The target is a DUF7344 domain-containing protein from the Natrialbaceae: MSNNGAAGANGDSLSLDAILDALSHHHRRTLFRWLRNQPDQRANAEAVLNHLINQEQERMGKAPNPNHIEVTLHHVHAPKLSGLGLVTYDDAAEEYQYHTNDRLEKWLDLIDAEHELEW

The starting binder is a nanobody of 120 residues: QVQLQESGGGSVQAGGSLRLSCVASGSTSGIFFMDWYRQAPGKQRELVAGISRYGRREYGDFVKGRFTISRDNAKNTVYLQMDSLKPEDTAVYYCAAEVYYSPESKEVYWGHGTQVTVSS

The two are predicted to dock like this:
Amino acid sequence: MSNNGAAGANGDSLSLDAILDALSHHHRRTLFRWLRNQPDQRANAEAVLNHLINQEQERMGKAPNPNHIEVTLHHVHAPKLSGLGLVTYDDAAEEYQYHTNDRLEKWLDLIDAEHELEW
Amino acid sequence: QVQLQESGGGSVQAGGSLRLSCVASGSTSGIFFMDWYRQAPGKQRELVAGISRYGRREYGDFVKGRFTISRDNAKNTVYLQMDSLKPEDTAVYYCAAEVYYSPESKEVYWGHGTQVTVSS
């Protein structure tokens, strides 16, 4: 009988479609990039939100709608990523936790390299 | 359903201070923003301050640093500290709770309001 420790195979258990779906929105890509560089791959919710807002402002060249970003993170992005076991939210600590996935990060790096080759 | 109860209104002299409180009850888990609005006689209701679930704050342009919004999530309470009050701040102040069911679908719940009167 296999143990519940199949968690060590998280990256191996995600389909390519699930990985690409997780990476299909620029806010989710921004979240992965930022969290992977944080201590223990976690950050408080306010810091996550501020980072997303700042990155969106740089991308757009103007102030984004911060309320829409916050609501979308809570209702769309966080539930999607939690359902995939990639990013979870700790209510008591008010923190997001990235659960590292090497395969996802390889695809993220490829996407970032393509964007830097702007023609 | 969300119910909101404001308190802390009253009368002060220009230059004075007041602190408003708003307590939310009922189905509060979905509240994303708690806001203060005000409405003077003959004027449209206008945003004074808002605070998000994660502590991000927003203020109406007329506030100019005179008011501070804060929250106590354990008590489902939002506060508005109003300093350097002017007669132009005289209005009924309303608490509002914005509940989001999706990024595109929200409900706004209102309190009954509390009167603030600033005399010259």
């Amino acid at each position: 009988m296999s143990n519940n420790g199949a968690a060590g195979a998280n990256g191996d258990s995600l389909s390519l479609d699930a990985i690409l779906d997780a990476l299909s929105h620029h806010h989710r890509r921004t979240l992965f990039r930022w969290l992977r560089n944080q201590p223990d791959q976690r950050a408080n919710a306010e810091a996550v939100l501020n980072h997303l807002i700042n990155q969106e402002q740089e991308r757009m060249g103007k102030a984004p709608n911060p309320n829409h970003i916050e609501v979308t993170l809570h209702h769309v992005h966080a539930p999607k990523l939690s359902g995939l076991g990639l990013v979870t939210y700790d209510d008591a600590a008010e923190e997001y936790q990235y659960h590292t996935n090497d395969r996802l990060e390889k695809w993220l790096d490829l996407i970032d390299a393509e964007h830097e080759l702007e023609w | 359903q969300v119910q909101l109860q404001e308190s802390g209104g009253g009368s002060v002299q220009a230059g004075g201070s007041l602190r408003l409180s708003c307590v939310a009850s009922g189905s509060t888990s979905g509240i994303f923003f708690m806001d203060w609005y005000r409405q003077a006689p003959g004027k449209q209701r206008e945003l004074v301050a808002g605070i998000s679930r994660y502590g991000r704050r927003e203020y109406g342009d007329f506030v100019k640093g005179r008011f501070t919004i804060s929250r106590d999530n354990a008590k489902n309470t939002v506060y508005l500290q109003m300093d350097s009050l002017k007669p132009e701040d005289t209005a009924v102040y309303y608490c509002a709770a914005e509940v989001y069911y999706s990024p595109e679908s929200k409900e706004v719940y209102w309190g009954h309001g509390t009167q603030v009167t600033v005399s010259s």

The site is mostly helical, formed by target residues Ala45, Glu46, Leu49 and Ile53 and the stretch from Pro66 to Val76, with Tyr89, Glu94 and Tyr96 contributed by strands. The nanobody meets it with all three of its binding loops, CDR1, CDR2 and CDR3. Numbering runs sequentially along each chain and follows no antibody scheme.

All structures and binding effects here are computed, and none has been tested by experiment. Every mutation is in the nanobody, and each mutant is compared with the parent sequence, meaning the best design up to that point.

## Mutant 1: Gly30

We begin with serine in place of Gly30, a CDR1 residue with no steady hold on the target. The mutation is predicted to be neutral. Serine makes no lasting contact either, and the parent sequence stays as it is.

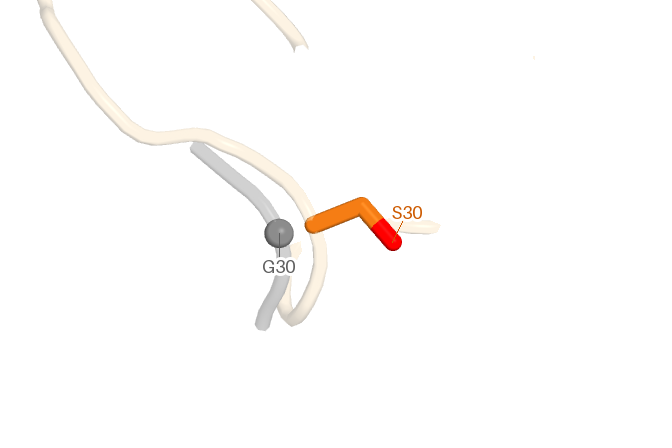
Serine in place of Gly30, with no target residue near enough to draw; close-ups show old side chains in gray, new ones in orange and target residues in blue. These views use one predicted model apiece and draw its polar contacts as dashes; a bond that most other predictions lack is treated as absent in the text.

## Mutant 2: Phe33

Tyrosine goes in place of Phe33, whose CDR1 ring rests against the target's Asn67 and Val71. Predicted affinity decreases, and the mutation is dropped. The mutant has no reliably modeled pose, so we can only guess that the added hydroxyl is hard to accommodate there.

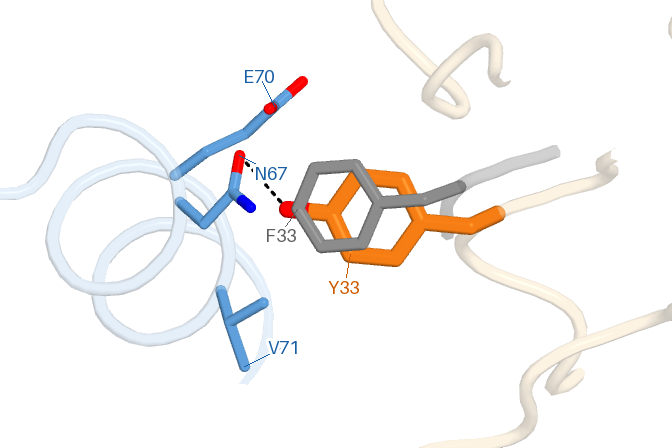
Tyrosine in place of Phe33, with target Asn67, Glu70 and Val71.

## Mutant 3: Phe32

Next comes asparagine in place of Phe32, which lies in CDR1 against target Glu70, Val71 and His74. Predicted affinity increases greatly, and this becomes the parent sequence.

Asn32 still touches Val71 and adds a hydrogen bond to the target's His75. CDR2 adjusts too: Arg53 gains a hydrogen bond to target His74 and Tyr54 now packs against target Leu73 and His74, although Arg56 loses its salt bridge to target Glu70. A small polar side chain probably suits the histidines better, and removing the ring may let CDR2 settle closer.

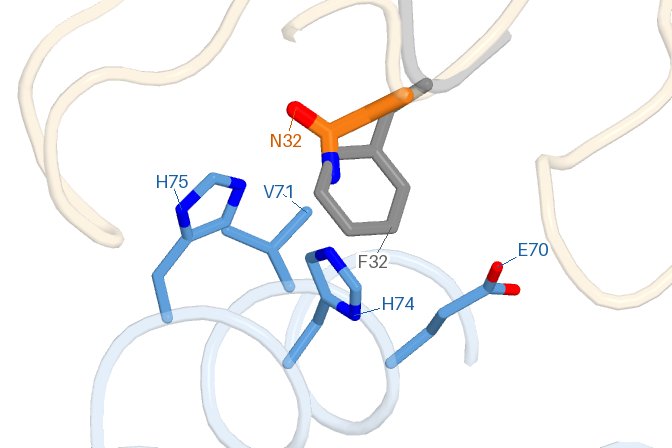
Asparagine in place of Phe32, with target Glu70, Val71, His74 and His75.

## Mutant 4: Tyr101 and Pro103

This mutant has arginine in place of Tyr101 and valine in place of Pro103, both in CDR3. The tyrosine has no regular partner, while the proline sits on target Val71, Thr72 and Val76. Predicted affinity is essentially unchanged, so neither mutation is kept. Arg101 finds no partner, Val103 lies against target His68 and Val71, and the backbone of the nanobody's Tyr100 loses its hydrogen bond to target His75. One small nonpolar contact seems to substitute for another.

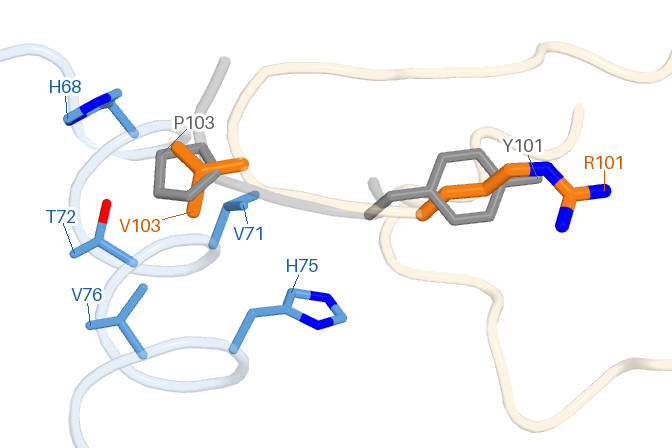
Arginine in place of Tyr101 and valine in place of Pro103, with target His68, Val71, Thr72, His75 and Val76.

## Mutant 5: Gly30 and Pro103

Serine in place of the noncontacting Gly30 is paired with valine in place of Pro103, again removing the ring from target Val71, Thr72 and Val76. The result is a poorer predicted binder and is set aside. Ser30 stays free, Val103 reaches only Thr72, and the nanobody's Asn32 slips off Val71. Thinner packing may contribute, but we cannot assign the loss to either mutation.

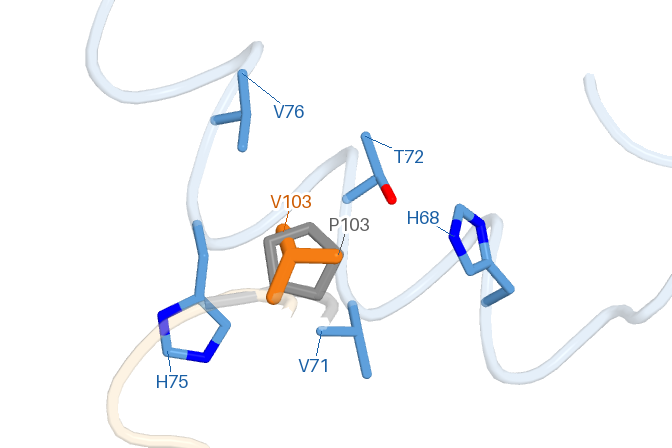
Valine in place of Pro103, with target His68, Val71, Thr72, His75 and Val76.

## Mutant 6: Pro103

Valine in place of Pro103 now appears alone, at the same patch of target Val71, Thr72 and Val76. It is level with the parent sequence by the score and is not adopted. Val103 touches only Thr72, Asn32 leaves target Val71, and Tyr100 loses its backbone bond to target His75, while Tyr54 picks up target Tyr89. These losses resemble those of mutant 5, so the contacts do not clearly explain why that pair fares worse.

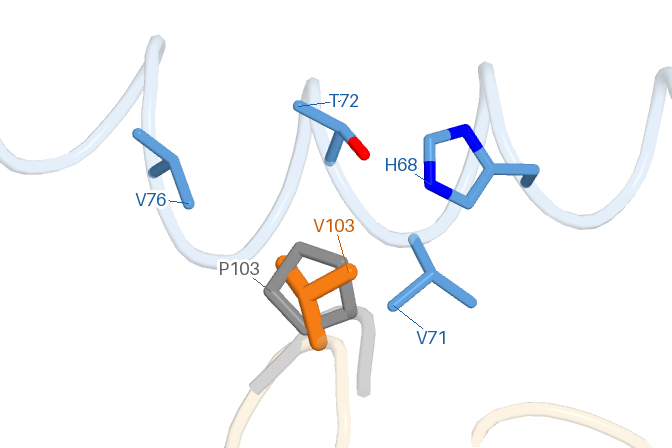
Valine in place of Pro103, with target His68, Val71, Thr72 and Val76.

## Mutant 7: Tyr101

Here the only mutation is arginine in place of Tyr101, which has no steady target contact. It is predicted to be neutral, and the parent sequence stands. The arginine is equally unengaged. Tyr100 again loses its backbone bond to target His75, suggesting that this bond counts for little.

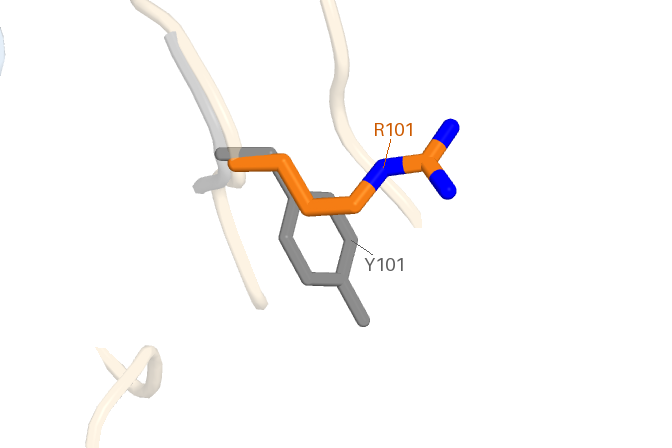
Arginine in place of Tyr101, with no target residue close enough to show.

## Mutant 8: Ser52

Alanine in place of Ser52 removes a CDR2 hydroxyl that hydrogen-bonds to target Glu70. This is predicted to destabilize the complex severely and is rejected. No dependable pose emerges, but since the side chains differ only by that hydroxyl, the bond to the carboxylate is probably an anchor.

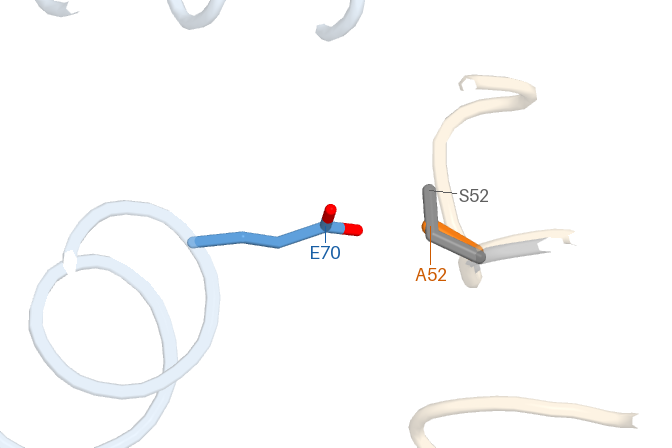
Alanine in place of Ser52, with target Glu70.

## Mutant 9: Tyr100 and Pro103

In CDR3 we have leucine in place of Tyr100 and glutamine in place of Pro103. The tyrosine contacts target Val71 and, through its backbone, His75; the proline covers target Val71, Thr72 and Val76. Predicted affinity decreases sharply, and both are discarded. The placement of the mutant is uncertain. Losing both rings may loosen the loop's fit around Val71, though their shares cannot be separated.

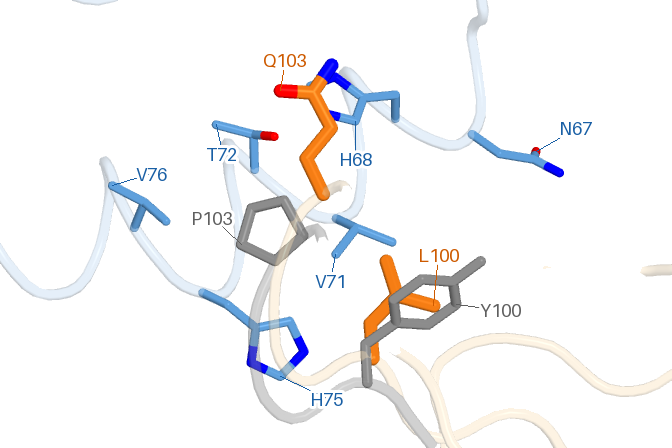
Leucine in place of Tyr100 and glutamine in place of Pro103, overlaid on the parent's pose, with target Val71, Thr72, His75 and Val76.

## Mutant 10: Arg56 and Ser102

Phenylalanine goes in place of both Arg56 and Ser102. The CDR2 arginine lies along target Leu49 and Pro66 and hydrogen-bonds to target Asn67, whereas the CDR3 serine only grazes target Val71. The pair is predicted to be strongly deleterious and goes no further. The model cannot place it with confidence. Phenylalanine cannot supply the arginine's hydrogen bond, but bulk at position 102 could also be responsible.

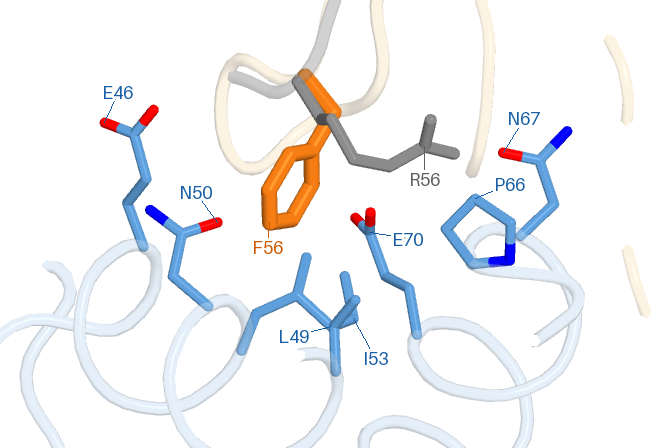
Phenylalanine in place of Arg56, overlaid on the parent's pose, with target residues including Leu49, Pro66, Asn67 and Glu70.

## Mutant 11: Tyr54

Tryptophan in place of Tyr54 alters the most connected residue of CDR2. The tyrosine nestles among target Ala45, Leu49, Glu70, Leu73, His74 and Tyr96, hydrogen-bonding to His74 and Tyr96 and, by its backbone, to Glu70. The mutant is a much poorer predicted binder and is not kept.

Trp54 reaches target Tyr89 but gives up Leu49, Leu73, Tyr96 and those hydrogen bonds. The nanobody's Arg53 loses its bonds too, and Asn32 leaves target Val71; new contacts from Phe33 and Arg56 to Glu70 do not compensate. The pocket appears to need tyrosine's particular size and hydroxyl.

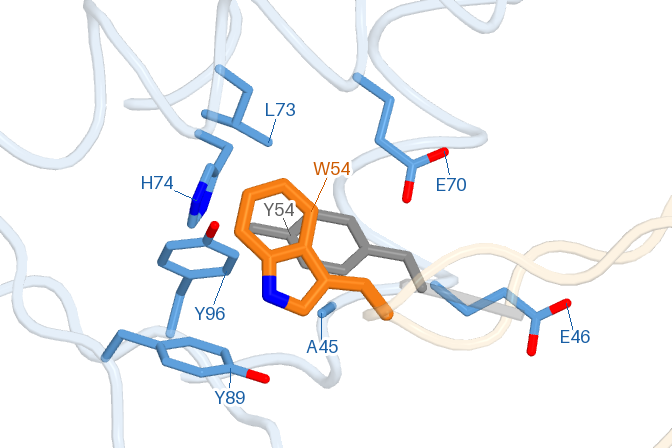
Tryptophan in place of Tyr54, with target Ala45, Glu70, Leu73, His74, Tyr89 and Tyr96.

## Mutant 12: Tyr100

Tryptophan in place of Tyr100 enlarges the ring beside target Val71, where the backbone bonds to target His75. It is far inferior by the score, so tyrosine stays. Trp100 preserves both contacts, and Phe33, Arg56 and Pro103 even gain some. However, Asn32 loses target Val71 and His75, and Tyr54 no longer packs against target Tyr96. The different ring shape may unsettle the neighboring loops.

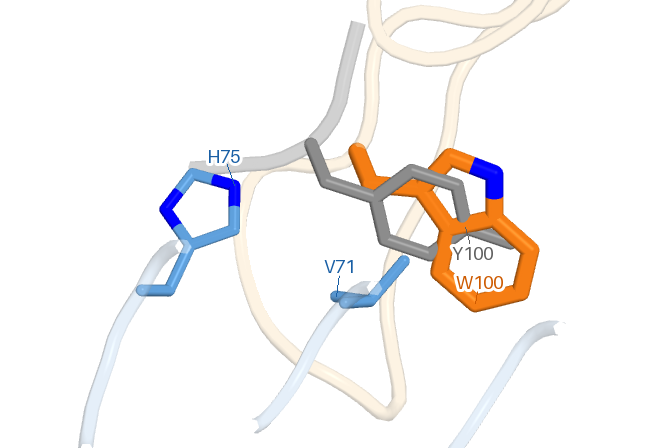
Tryptophan in place of Tyr100, with target Val71 and His75.

## Mutant 13: Asn32 and Tyr101

This mutant combines aspartate in place of Asn32, which touches target Val71 and bonds to target His75, with arginine in place of the unengaged Tyr101. Together they are predicted to stabilize the complex, and both enter the parent sequence.

Asp32 leaves Val71 and both packs against and hydrogen-bonds to His75. Arg101 has no steady partner, and Tyr100 loses its backbone bond. Since the arginine alone is neutral in mutant 7, aspartate is the likelier source of the gain. A carboxylate is a good acceptor for histidine, especially if the ring carries some positive charge.

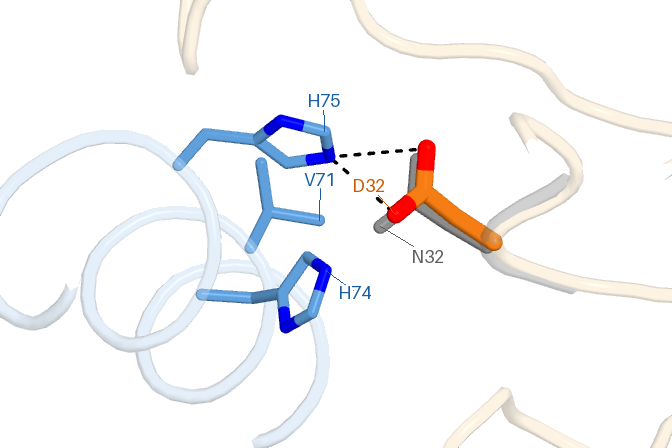
Aspartate in place of Asn32, with target Val71, His74 and His75.

## Mutant 14: Arg101 and Ser102

Tyrosine returns in place of Arg101, which has no steady contact, along with aspartate in place of Ser102, which brushes target Val71. Predicted affinity holds about steady, and the parent sequence is retained. Tyr101 stays free and Asp102 is as marginal as the serine, consistent with both lying outside the core of the interface.

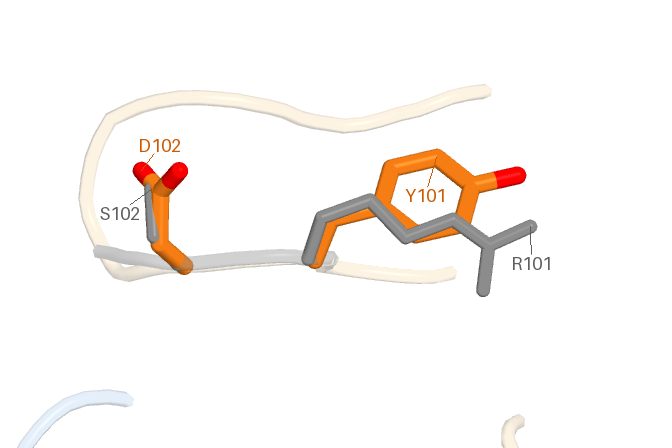
Tyrosine in place of Arg101 and aspartate in place of Ser102, with no target residue near enough to draw.

## Mutant 15: Arg53

Asparagine goes in place of Arg53, a CDR2 residue that packs against and hydrogen-bonds to target His74 while its backbone bonds to target Glu70. The mutation is predicted to be deleterious and is dropped. Asn53 only skims those residues, probably because it lacks the reach to lie along the histidine and hold the loop there.

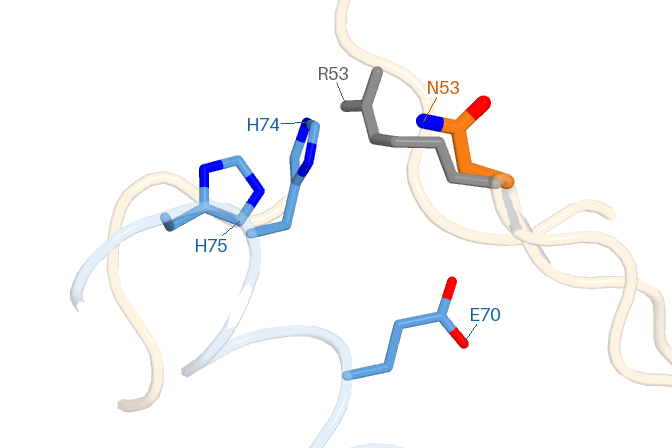
Asparagine in place of Arg53, with target Glu70, His74 and His75.

## Mutant 16: Tyr54 and Pro103

Threonine in place of Tyr54 accompanies valine in place of Pro103. The tyrosine fills its pocket, now including target Tyr89, and the proline rests on target Val71, Thr72 and Val76. Predicted affinity decreases steeply, and neither is carried forward.

Thr54 keeps target Ala45 and Leu49 and bonds to Glu70, but loses Leu73, His74, Tyr89 and Tyr96. Val103 touches only Thr72, while Arg56 and Tyr100 add packing against target Asn67 and His75, respectively. Valine alone is neutral on an earlier parent, so the emptied pocket is the likelier cause.

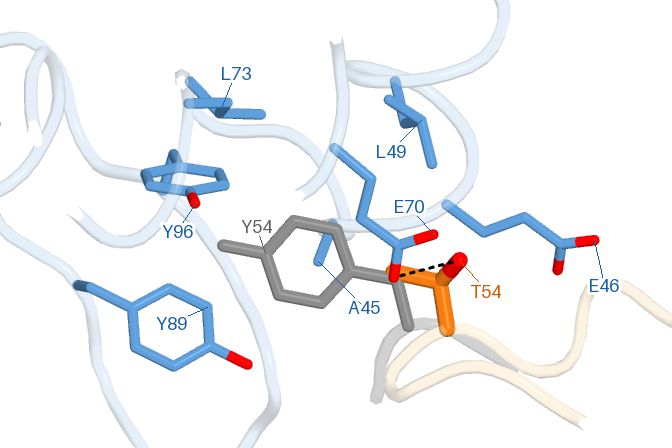
Threonine in place of Tyr54, with target Ala45, Leu49, Glu70, Leu73, Tyr89 and Tyr96.

## Mutant 17: Asp32 and Phe33

CDR1 receives glutamate in place of Asp32, the partner of target His75, and isoleucine in place of Phe33, which covers target Asn67 and Val71. The pair is predicted to destabilize the complex greatly and is rejected.

Glu32 actually gains contacts, touching Val71 and bonding to target His74 as well as His75, but Ile33 retains only Asn67. Arg53 loses its bonds to target Glu70 and His74, and Tyr54 leaves target Leu73. The longer acid may displace Arg53, or the missing ring may weaken the packing; this mutant cannot distinguish the two.

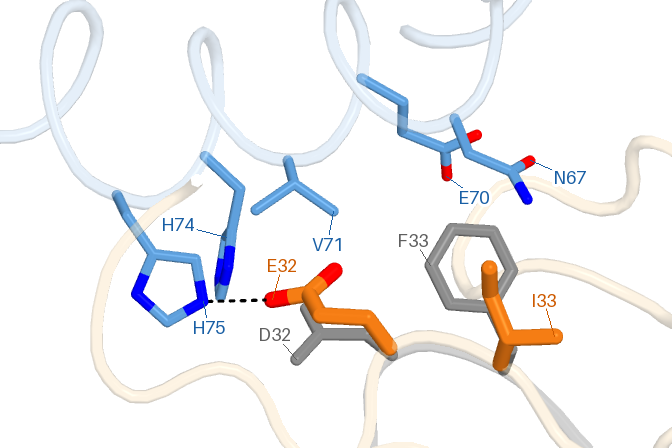
Glutamate in place of Asp32 and isoleucine in place of Phe33, with target Asn67, Glu70, Val71, His74 and His75.

## Mutant 18: Tyr100

Methionine in place of Tyr100 puts a flexible chain where the ring meets target Val71. This is a far poorer predicted binder, and tyrosine remains. Met100 still touches Val71, but the nanobody's Pro103 comes away from target Thr72 and Val76. Taken with the tryptophan result, this suggests that tyrosine's shape helps position the residues around it.

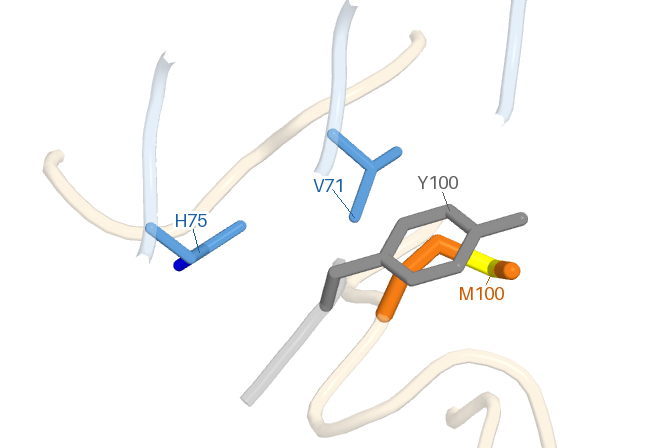
Methionine in place of Tyr100, with target Val71 and His75.

## Mutant 19: Arg56 and Pro103

Serine goes in place of Arg56 and histidine in place of Pro103. In this parent the arginine touches target Pro66, bonds to Asn67 and forms a salt bridge with Glu70; the proline sits on target Val71, Thr72 and Val76. The combination is predicted to be highly deleterious and is not adopted. It yields no trustworthy pose. Serine is probably too short to replace the arginine, and histidine may suit the valines poorly, but neither is tested alone.

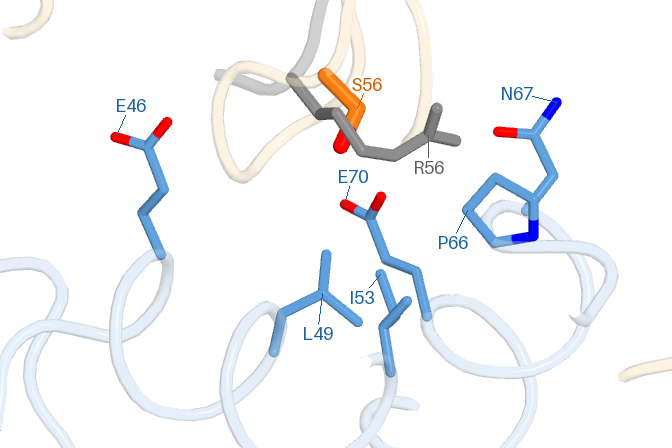
Serine in place of Arg56, overlaid on the parent's pose, with target residues including Leu49, Pro66, Asn67 and Glu70.

## What the target wants

The best design is mutant 13, with aspartate in place of the original Phe32 and arginine in place of Tyr101. It has a confidently modeled interface and is a far better predicted binder than the start.

Its sequence is: QVQLQESGGGSVQAGGSLRLSCVASGSTSGIDFMDWYRQAPGKQRELVAGISRYGRREYGDFVKGRFTISRDNAKNTVYLQMDSLKPEDTAVYYCAAEVYRSPESKEVYWGHGTQVTVSS

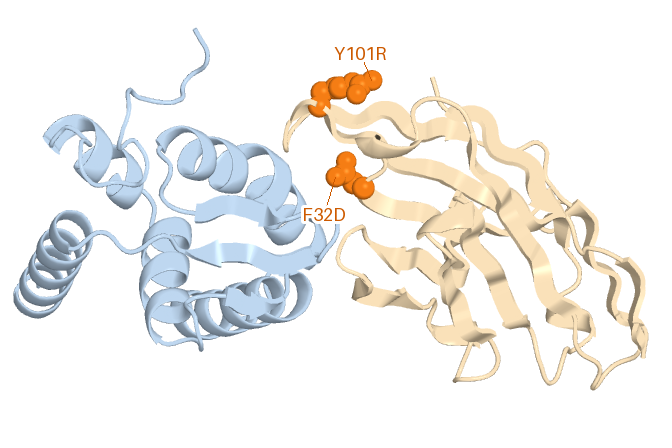
The final complex, with the target in pale blue, the nanobody in pale orange and the side chains that differ from the start as orange spheres.

The predictions favor a short polar side chain at nanobody position 32, facing target His75, with aspartate apparently the best of those tried. In CDR2 they favor the Ser52 hydroxyl for target Glu70, a long arginine at 53 against target His74, and tyrosine at 54 to fill the pocket and bond to target His74 and Tyr96. Arg56, which engages target Asn67 and Glu70, also looks worth keeping, though it is only ever replaced alongside another residue.

Around target Val71, the predictions favor Phe33, Tyr100 and a compact nonpolar residue at 103, where proline serves and valine alone is tolerated. Positions 30 and 101 contribute little directly, and 102 appears to accept a small polar residue.

By these predictions, the things to avoid are a bulky ring at 32, loss of CDR2's hydrogen bonds, and changes to the rings at 33, 54 and 100, even conservative ones. A replacement can keep its own contacts, or add to them, while the residues around it lose theirs.